# Minibinder substitutions at a strand-and-loop site on a Bacillus protein

A valine in a surface loop marks this site on the group-specific protein from Bacillus, and two helices of an 85-residue starting minibinder converge on it. All structures here are modelled, and whether a substitution strengthens, weakens or preserves binding is decided by computation, not measurement.

Target sequence: MKHIKSTLPIQLFEKKYFNIVIAGRTMATIEVLCFDENKYAAQAKIIETNKEISTAVCNPSCFKTLDDALQEIVSLIDEEIKDNDWVKKTIVNTK

Starting binder: SQKAYKKRIKKNYKALKKFLKDLKKSGKASKELYQERKKDLEIFKKIYDKAMKAKKKKKDRPTDEEQSIAARILWNAIITLMIYL

Folding the sequences together gives this model.
């Protein structure tokens, strides 16, 4: 494990970034925040509206894995964009 | 949907109240940080109240900007929780 030194009282968080793409169009961006290897949370921005959404506050535990946080934010994104015209058009065209 | 948002914001409001109570009890955060998170809860409560009182009309619901403010407040709480709790 690397030891990162600082003369200031800093804390380091790891971030991961994802795009939600439907039929070639980016619909949302996701940031996942990781602290201490077992604390995960996610936020997203809906591209069309610039609306921001976040996973829930879970005290004392955040999500334990990346996949859990991703599943939560993806479910929230699904709800936000299900009525979007591009999404509806894509669903109709794949029948 | 309005129903899904109401359910979600209600759950998060309860979680934020618990977070703030736990943060105060811990004594680990500065008084200044605690006061910032307390102000965040007050703003969140206004958005929460609007969401709970909203009728079927879209104009009565929290706007996309208000919902984004609520999400940023949740994000602030999450970061504080990760560090101190």
């Amino acid at each position: 494990m690397k030891h990162i030194k600082s003369t200031l009282p800093i804390q380091l968080f790891e971030k991961k970034y994802f795009n939600i793409v439907i039929a070639g169009r980016t619909m949302a961006t996701i940031e996942v925040l990781c602290f201490d290897e077992n604390k995960y949370a996610a936020q997203a921005k809906i591209i069309e509206t610039n609306k921001e959404i976040s996973t829930a506050v879970c005290n004392p535990s955040c999500f334990k894995t990346l996949d859990d946080a991703l599943q939560e934010i993806v479910s929230l994104i699904d709800e936000e964009i299900k009525d979007n015209d591009w999404v509806k058009k894509t669903i109709v065209n794949t029948k | 949907s309005q129903k899904a948002y109401k359910k979600r914001i209600k759950k998060n409001y309860k979680a934020l109240k618990k977070f703030l109570k736990d943060l105060k009890k811990s004594g680990k955060a500065s008084k200044e940080l605690y006061q910032e998170r307390k102000k965040d809860l007050e703003i969140f409560k206004k958005i929460y109240d609007k969401a709970m009182k909203a009728k079927k009309k879209k104009k009565d619901r929290p706007t996309d900007e208000e919902q984004s403010i609520a999400a940023r407040i949740l994000w602030n709480a999450i970061i504080t929780l990760m560090i101190y709790l």

Binder helix 3 runs from target Lys51 and Glu52, across a strand surface bearing Leu33 and Ala41, to Phe13 and Phe35. Helix 1 joins it at the target loop that carries the valine, Val57. Each variant is built on, and compared with, the best design so far, called the working design.

## Helix 3 and the Val57 loop

If A71G is engineered into this binder, the target is predicted to find it a looser partner. Ala71, in helix 3, rests against target Ile53, whereas glycine only grazes Gln43, Glu52 and Ser54. Binder Asp64 also loses its salt bridge to target Lys51, and binder Leu81 leaves target Asn59. Removing the methyl group probably costs both packing and helix stability, and Ala71 stays.

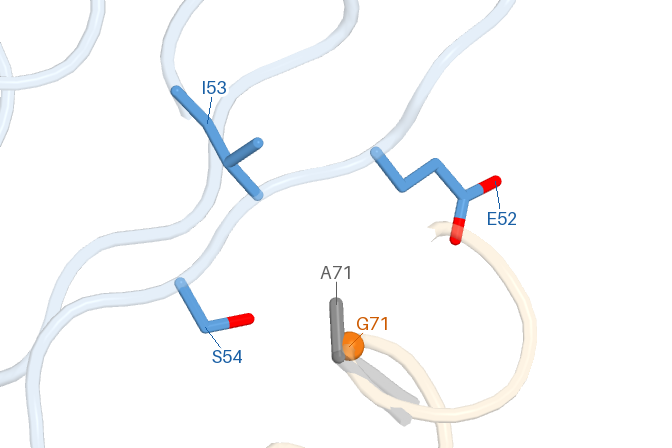
A71G is shown beside target Glu52, Ile53 and Ser54, with the old side chain gray, the new one orange and target residues blue. Only one of the repeated predictions is pictured each time, with dashes for its possible hydrogen bonds; a bond that most other predictions lack is treated as absent in the text.

With R8Q/N12D/L74Y applied, binding is expected to be greatly reduced. In the working design, Arg8 and Asn12 of helix 1 lie against target Leu76 and Ala56, respectively, and Leu74 of helix 3 meets target Val57. The variant cannot be placed reliably on the target, so its contacts offer no explanation and no single substitution can be blamed. All three are dropped.

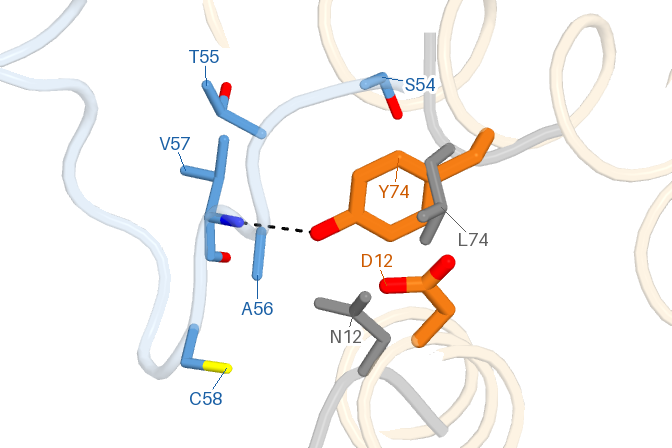
L74Y and N12D are shown with target residues Ser54 through Cys58.

## The C-terminal end of helix 3

According to the prediction, L85H makes the binder neither appreciably better nor worse at holding the target. Leu85, in the tail after helix 3, only brushes target Asn59. Histidine reaches target Phe35 and hydrogen-bonds to Lys39, but the backbone of binder Met82 gives up its own bond to that lysine. The gain and loss may cancel, and Leu85 remains.

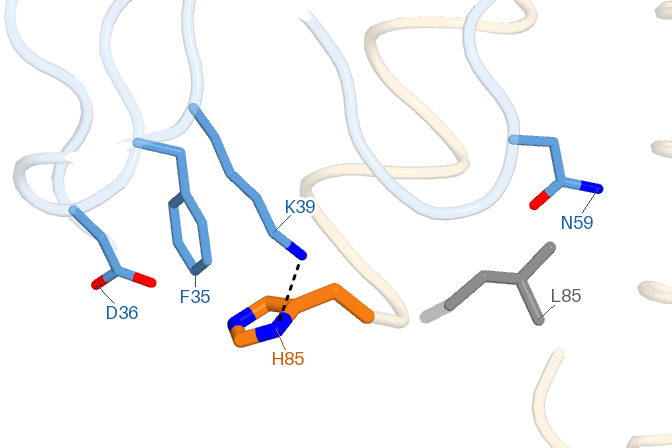
L85H is shown with target Phe35, Asp36, Lys39 and Asn59.

The predicted affinity conferred by I78Q exceeds that of the working design. Ile78, in helix 3, makes nonpolar contact with target Ala41 and Val57. Glutamine still touches Val57 and adds hydrogen bonds to the target backbone at Cys58 and Pro60. Its amide can pair with loop backbone groups as isoleucine cannot, which plausibly outweighs the lost bond between binder Asp22 and target Asn59. I78Q is carried forward.

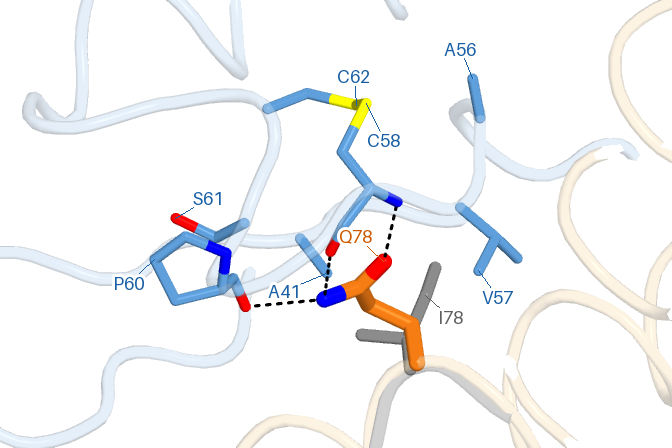
I78Q is shown among target residues including Ala41, Val57, Cys58 and Pro60.

K31E/K56S/M82F is flagged by the prediction as probably tighter than the working design. Binder positions 31, in helix 2, and 56, in a loop, have no lasting contact with the target before or after. At position 82, phenylalanine keeps methionine's contacts with target Phe35 and Lys39, leaves Phe13, and picks up Tyr40, Ala41 and Ser61. Binder Asp22 regains target Asn59, while binder Gln78 and Ile83 lose their packing against target Val57 and Gln11, respectively. A broad, rigid ring may cover this patch better, although this variant does not isolate its effect. All three substitutions are kept.

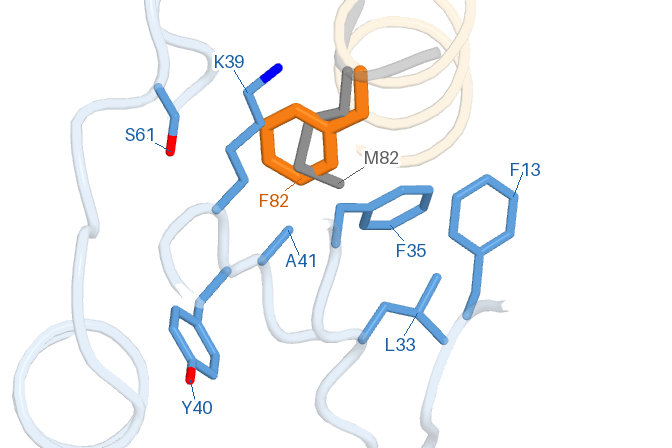
M82F is shown with target residues including Phe35, Lys39, Tyr40, Ala41 and Ser61.

## The middle of the interface and outlying helix 2

If F19A/A71G/A77D is introduced, the target is expected to find the binder a far looser partner. Phe19, in helix 1, lightly touches target Asn59, and alanine makes no steady contact. Gly71 exchanges packing on target Ile53 for a backbone hydrogen bond to Ser54, while Asp77, like the alanine it replaces in helix 3, skims target Val57. Binder Ala15 loses Val57, though Gln78, Ile83 and Leu85 gain contacts. A71G is already unfavorable alone, and removing a large ring and placing a charge near valine may add to the cost. The variant is discarded.

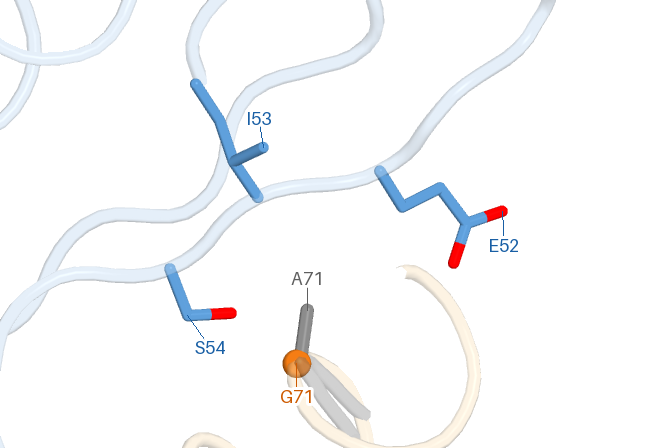
A71G is shown with target Glu52, Ile53 and Ser54.

With Q35E applied, predicted binding is roughly maintained. Neither glutamine nor glutamate at this helix 2 position engages the target steadily, so the added charge is probably too remote to matter. The working design keeps Gln35.

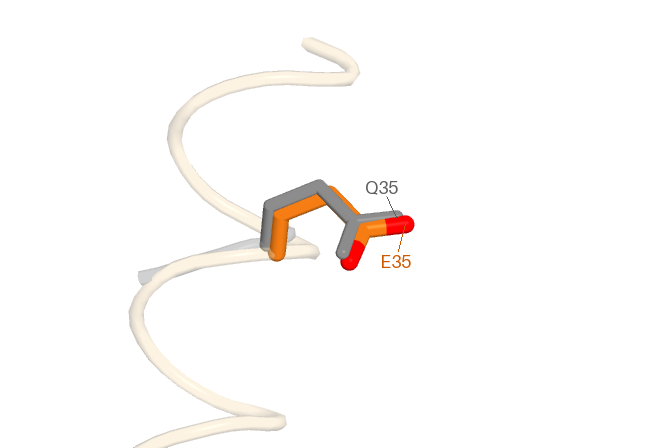
Q35E is shown with no target residue close enough to be drawn.

According to the prediction, S68K/I79W makes the binder much worse at holding the target. In helix 3, Ser68 sits against target Glu52 and hydrogen-bonds to its backbone, and Ile79 rests on target Leu33. Lys68 finds no steady partner, and Trp79 meets target Phe13 instead. The whole binder shifts, with Asn12 and Asp22 of helix 1 losing their hold on the Val57 loop. One or both larger side chains may not fit the original arrangement, and neither is retained.

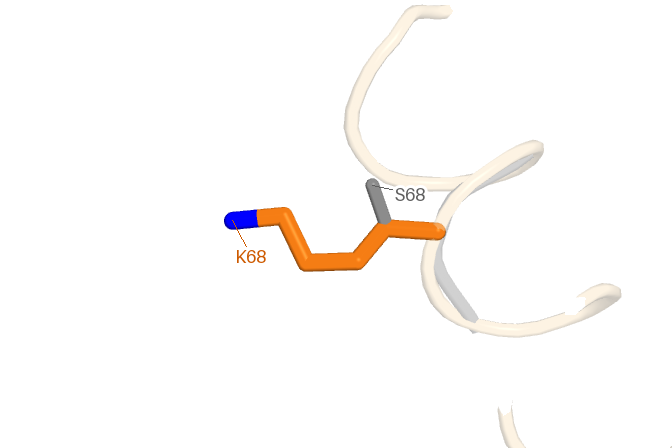
S68K is shown with the old binder laid onto the new pose and no target residue near enough to be drawn.

## The loops around Phe13 and Val57

The computed affinity conferred by A15G/I83K surpasses that of the working design. In helix 1, Gly15 keeps only a trace of alanine's contact with target Val57, and Asn12 loses a hydrogen bond to that valine's backbone. However, binder Phe19, Ala77 and Gln78 now close around Val57, perhaps because the missing methyl group leaves room. Near the end of helix 3, Lys83 preserves isoleucine's packing against target Phe13 and adds a backbone hydrogen bond to Gln11. Either substitution could be responsible, and both enter the working design.

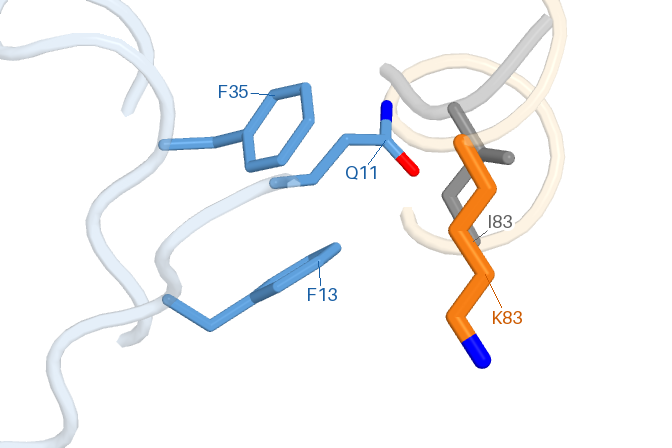
I83K is shown with target Gln11, Phe13 and Phe35.

A77E/L81Q is flagged in the model as probably far looser than the working design. Glu77 still lies against target Val57, but brings a charge to a nonpolar contact. One helical turn along, Leu81 covers target Asn59 and Pro60, and glutamine trades that packing for a hydrogen bond to the Cys58 backbone. Binder Phe19 and Asp22 lose their loop contacts, binder Lys58 loses a salt bridge to target Asp83, and binder Asp64 nears the like-charged target Glu80. New contacts from binder Lys18 and Gln78 apparently do not compensate, and the pair is set aside.

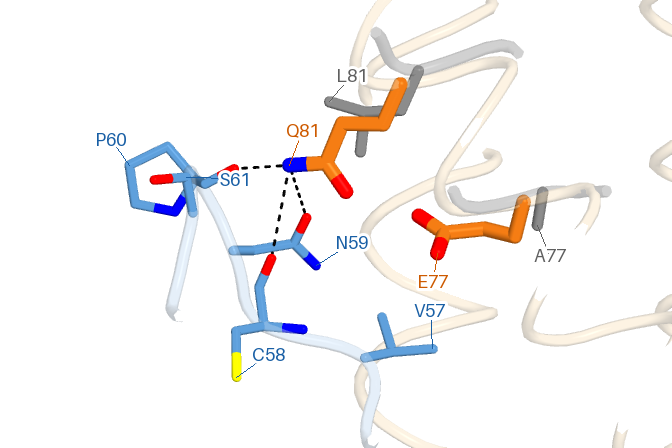
L81Q and A77E are shown with target residues Val57 through Ser61.

## The Phe35 patch

If R8G/R72K/F82I is built into the binder, the modelled partnership becomes far looser. Gly8 gives up the helix 1 contact with target Leu76, whereas Lys72 preserves arginine's packing and salt bridge with target Glu52. Ile82 keeps target Phe35, Lys39 and Tyr40 and gains Phe13, but misses Ala41 and Ser61. Binder Gln78 switches its hydrogen bonding from target Cys58 to Ser54 and Thr55, and binder Trp75 and Ile79 lose target Glu31 and Leu33, respectively. Positions 8 and 82 seem the likelier causes, though neither is isolated. The working design is unchanged.

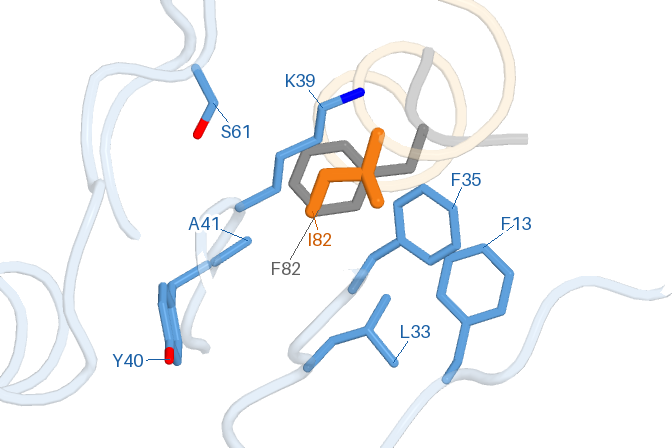
F82I is shown with target residues including Phe13, Phe35, Lys39 and Tyr40.

With F82M applied, binding is predicted to be reduced. Restoring the binder's original methionine retains contact with target Phe35 and Lys39 but gives up Tyr40, Ala41 and Ser61. The salt bridge from binder Lys58 also disappears, while Gln78 gains a bond to the backbone of target Pro60. This single substitution isolates the preference for phenylalanine, suggesting that a flat ring fills the patch better than a flexible chain. Phe82 stays.

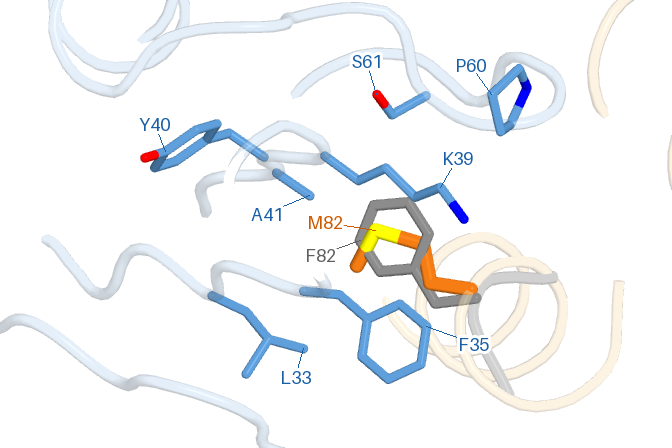
F82M is shown with target residues including Phe35, Lys39, Tyr40, Ala41 and Ser61.

## The Lys51 edge

The predicted affinity conferred by D64R/Q67E trails that of the working design. At the start of helix 3, Asp64 forms a salt bridge with target Lys51 and Gln67 hydrogen-bonds to it. Arg64 moves to target Thr49, and Glu67 takes over the salt bridge but lies close to target Glu80. That repulsion, together with loss of the bridge from binder Lys58 to target Asp83, may explain why relocating the negative charge is a poor exchange. Neither substitution is kept.

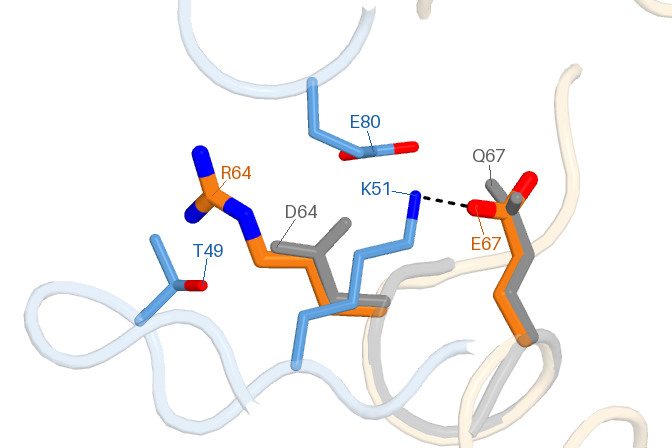
Q67E and D64R are shown with target Thr49, Lys51 and Glu80.

## The contact face of helix 3

D22E/Q78H/I79V is flagged by the prediction as probably much looser than the working design. In helix 1, the longer Glu22 loses aspartate's hydrogen bond to target Asn59. His78 packs against target Ala41 and Val57 as glutamine does, but bonds to the backbone of Thr55 and Ala56 instead of Cys58. The shorter Val79 hardly reaches target Leu33. Binder Phe19 also loses target Val57, and packing by binder Leu74 and Phe82 rearranges. Several small mismatches in reach may accumulate, and the variant is dropped.

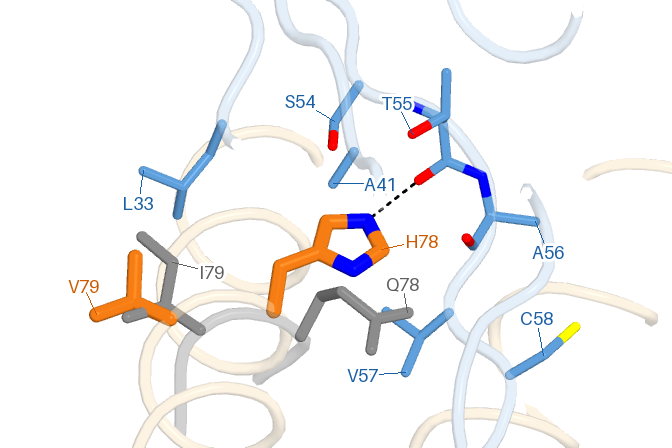
Q78H and I79V are shown with target Leu33, Ala41 and Ser54 through Cys58.

If L81F/F82Q is engineered in, the target is predicted to find the binder a much weaker partner. Phe81 keeps leucine's contact with target Asn59 but not Pro60. Gln82 touches only target Phe35 and Cys62, abandoning most of the patch that the ring covers. Binder Gln78 and Ile79 gain target Phe35, while binder Arg72 and Leu74 lose packing on target Glu52 and Val57, respectively. A ring at position 81 apparently cannot stand in for one at 82, and both substitutions are rejected.

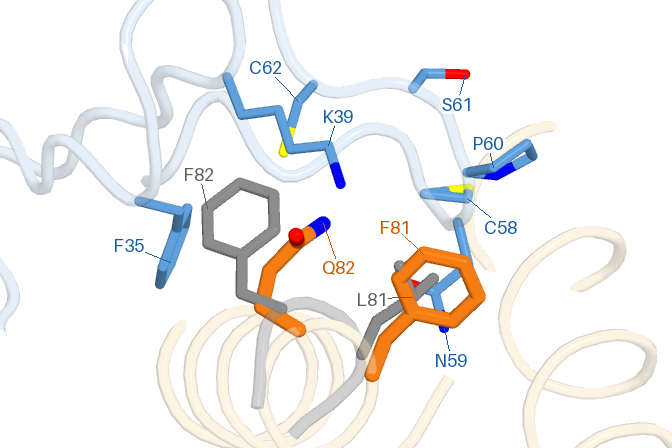
F82Q and L81F are shown with target Phe35, Lys39 and Cys58 through Cys62.

With Q67R/K83E applied, modelled binding is sharply reduced. Arg67 replaces glutamine's hydrogen bond to target Lys51 with a positive charge close to that lysine. Glu83 retains both the backbone bond to target Gln11 and the packing against Phe13. Binder Lys58 loses its salt bridge, and Arg72 its packing on target Glu52. Repulsion at position 67 is the more visible explanation, although the charge reversal at 83 may contribute. Neither is adopted.

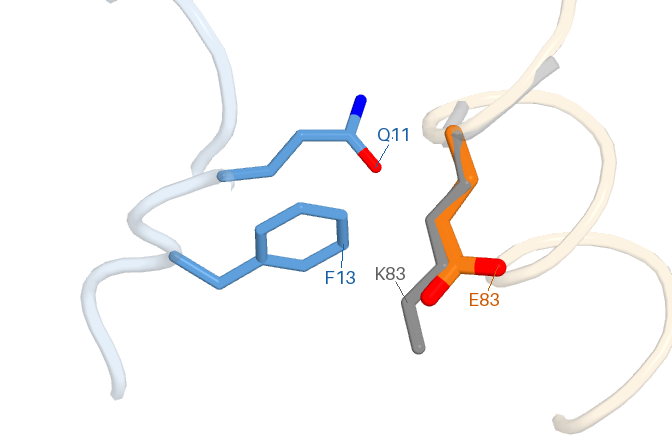
K83E is shown with target Gln11 and Phe13.

## The whole interface

The best design overall carries A15G/K31E/K56S/I78Q/M82F/I83K. It is predicted to bind far better than the starting binder, and its interface is modelled with confidence.

Final binder: SQKAYKKRIKKNYKGLKKFLKDLKKSGKASEELYQERKKDLEIFKKIYDKAMKAKSKKKDRPTDEEQSIAARILWNAQITLFKYL

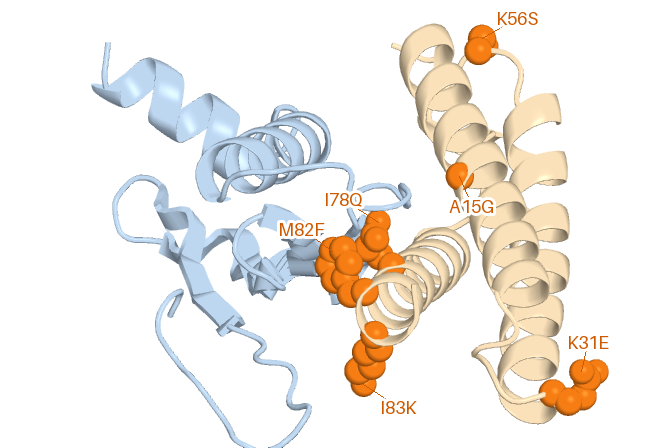
The final complex is shown with the target pale blue, the binder pale orange and the side chains that differ from the start as orange spheres.

The predictions favor a binder whose helix 3 lays nonpolar side chains along the target's strands: Ala71 on Ile53, Trp75 and Ile79 around Leu33, and Phe82 across Phe35, Tyr40 and Ala41. Single substitutions support alanine over glycine at 71, phenylalanine over methionine at 82, and glutamine over isoleucine at 78, where an amide can reach the backbone of target Cys58. Trp75 makes broad contact but is never varied.

Less directly, the combined substitutions favor nonpolar binder residues at 19, 74 and 77 around target Val57, leucine at 81 against target Pro60, and Gly15 together with Lys83. At the polar end, they favor binder Asp64 and Gln67 beside target Lys51, with a small Ser68 and a positive residue at 72 beside target Glu52. They argue against like charges near target Lys51 or Glu80, acidic residues at binder position 77, added bulk at 68 and 79 together, and loss of the aromatic ring at 82.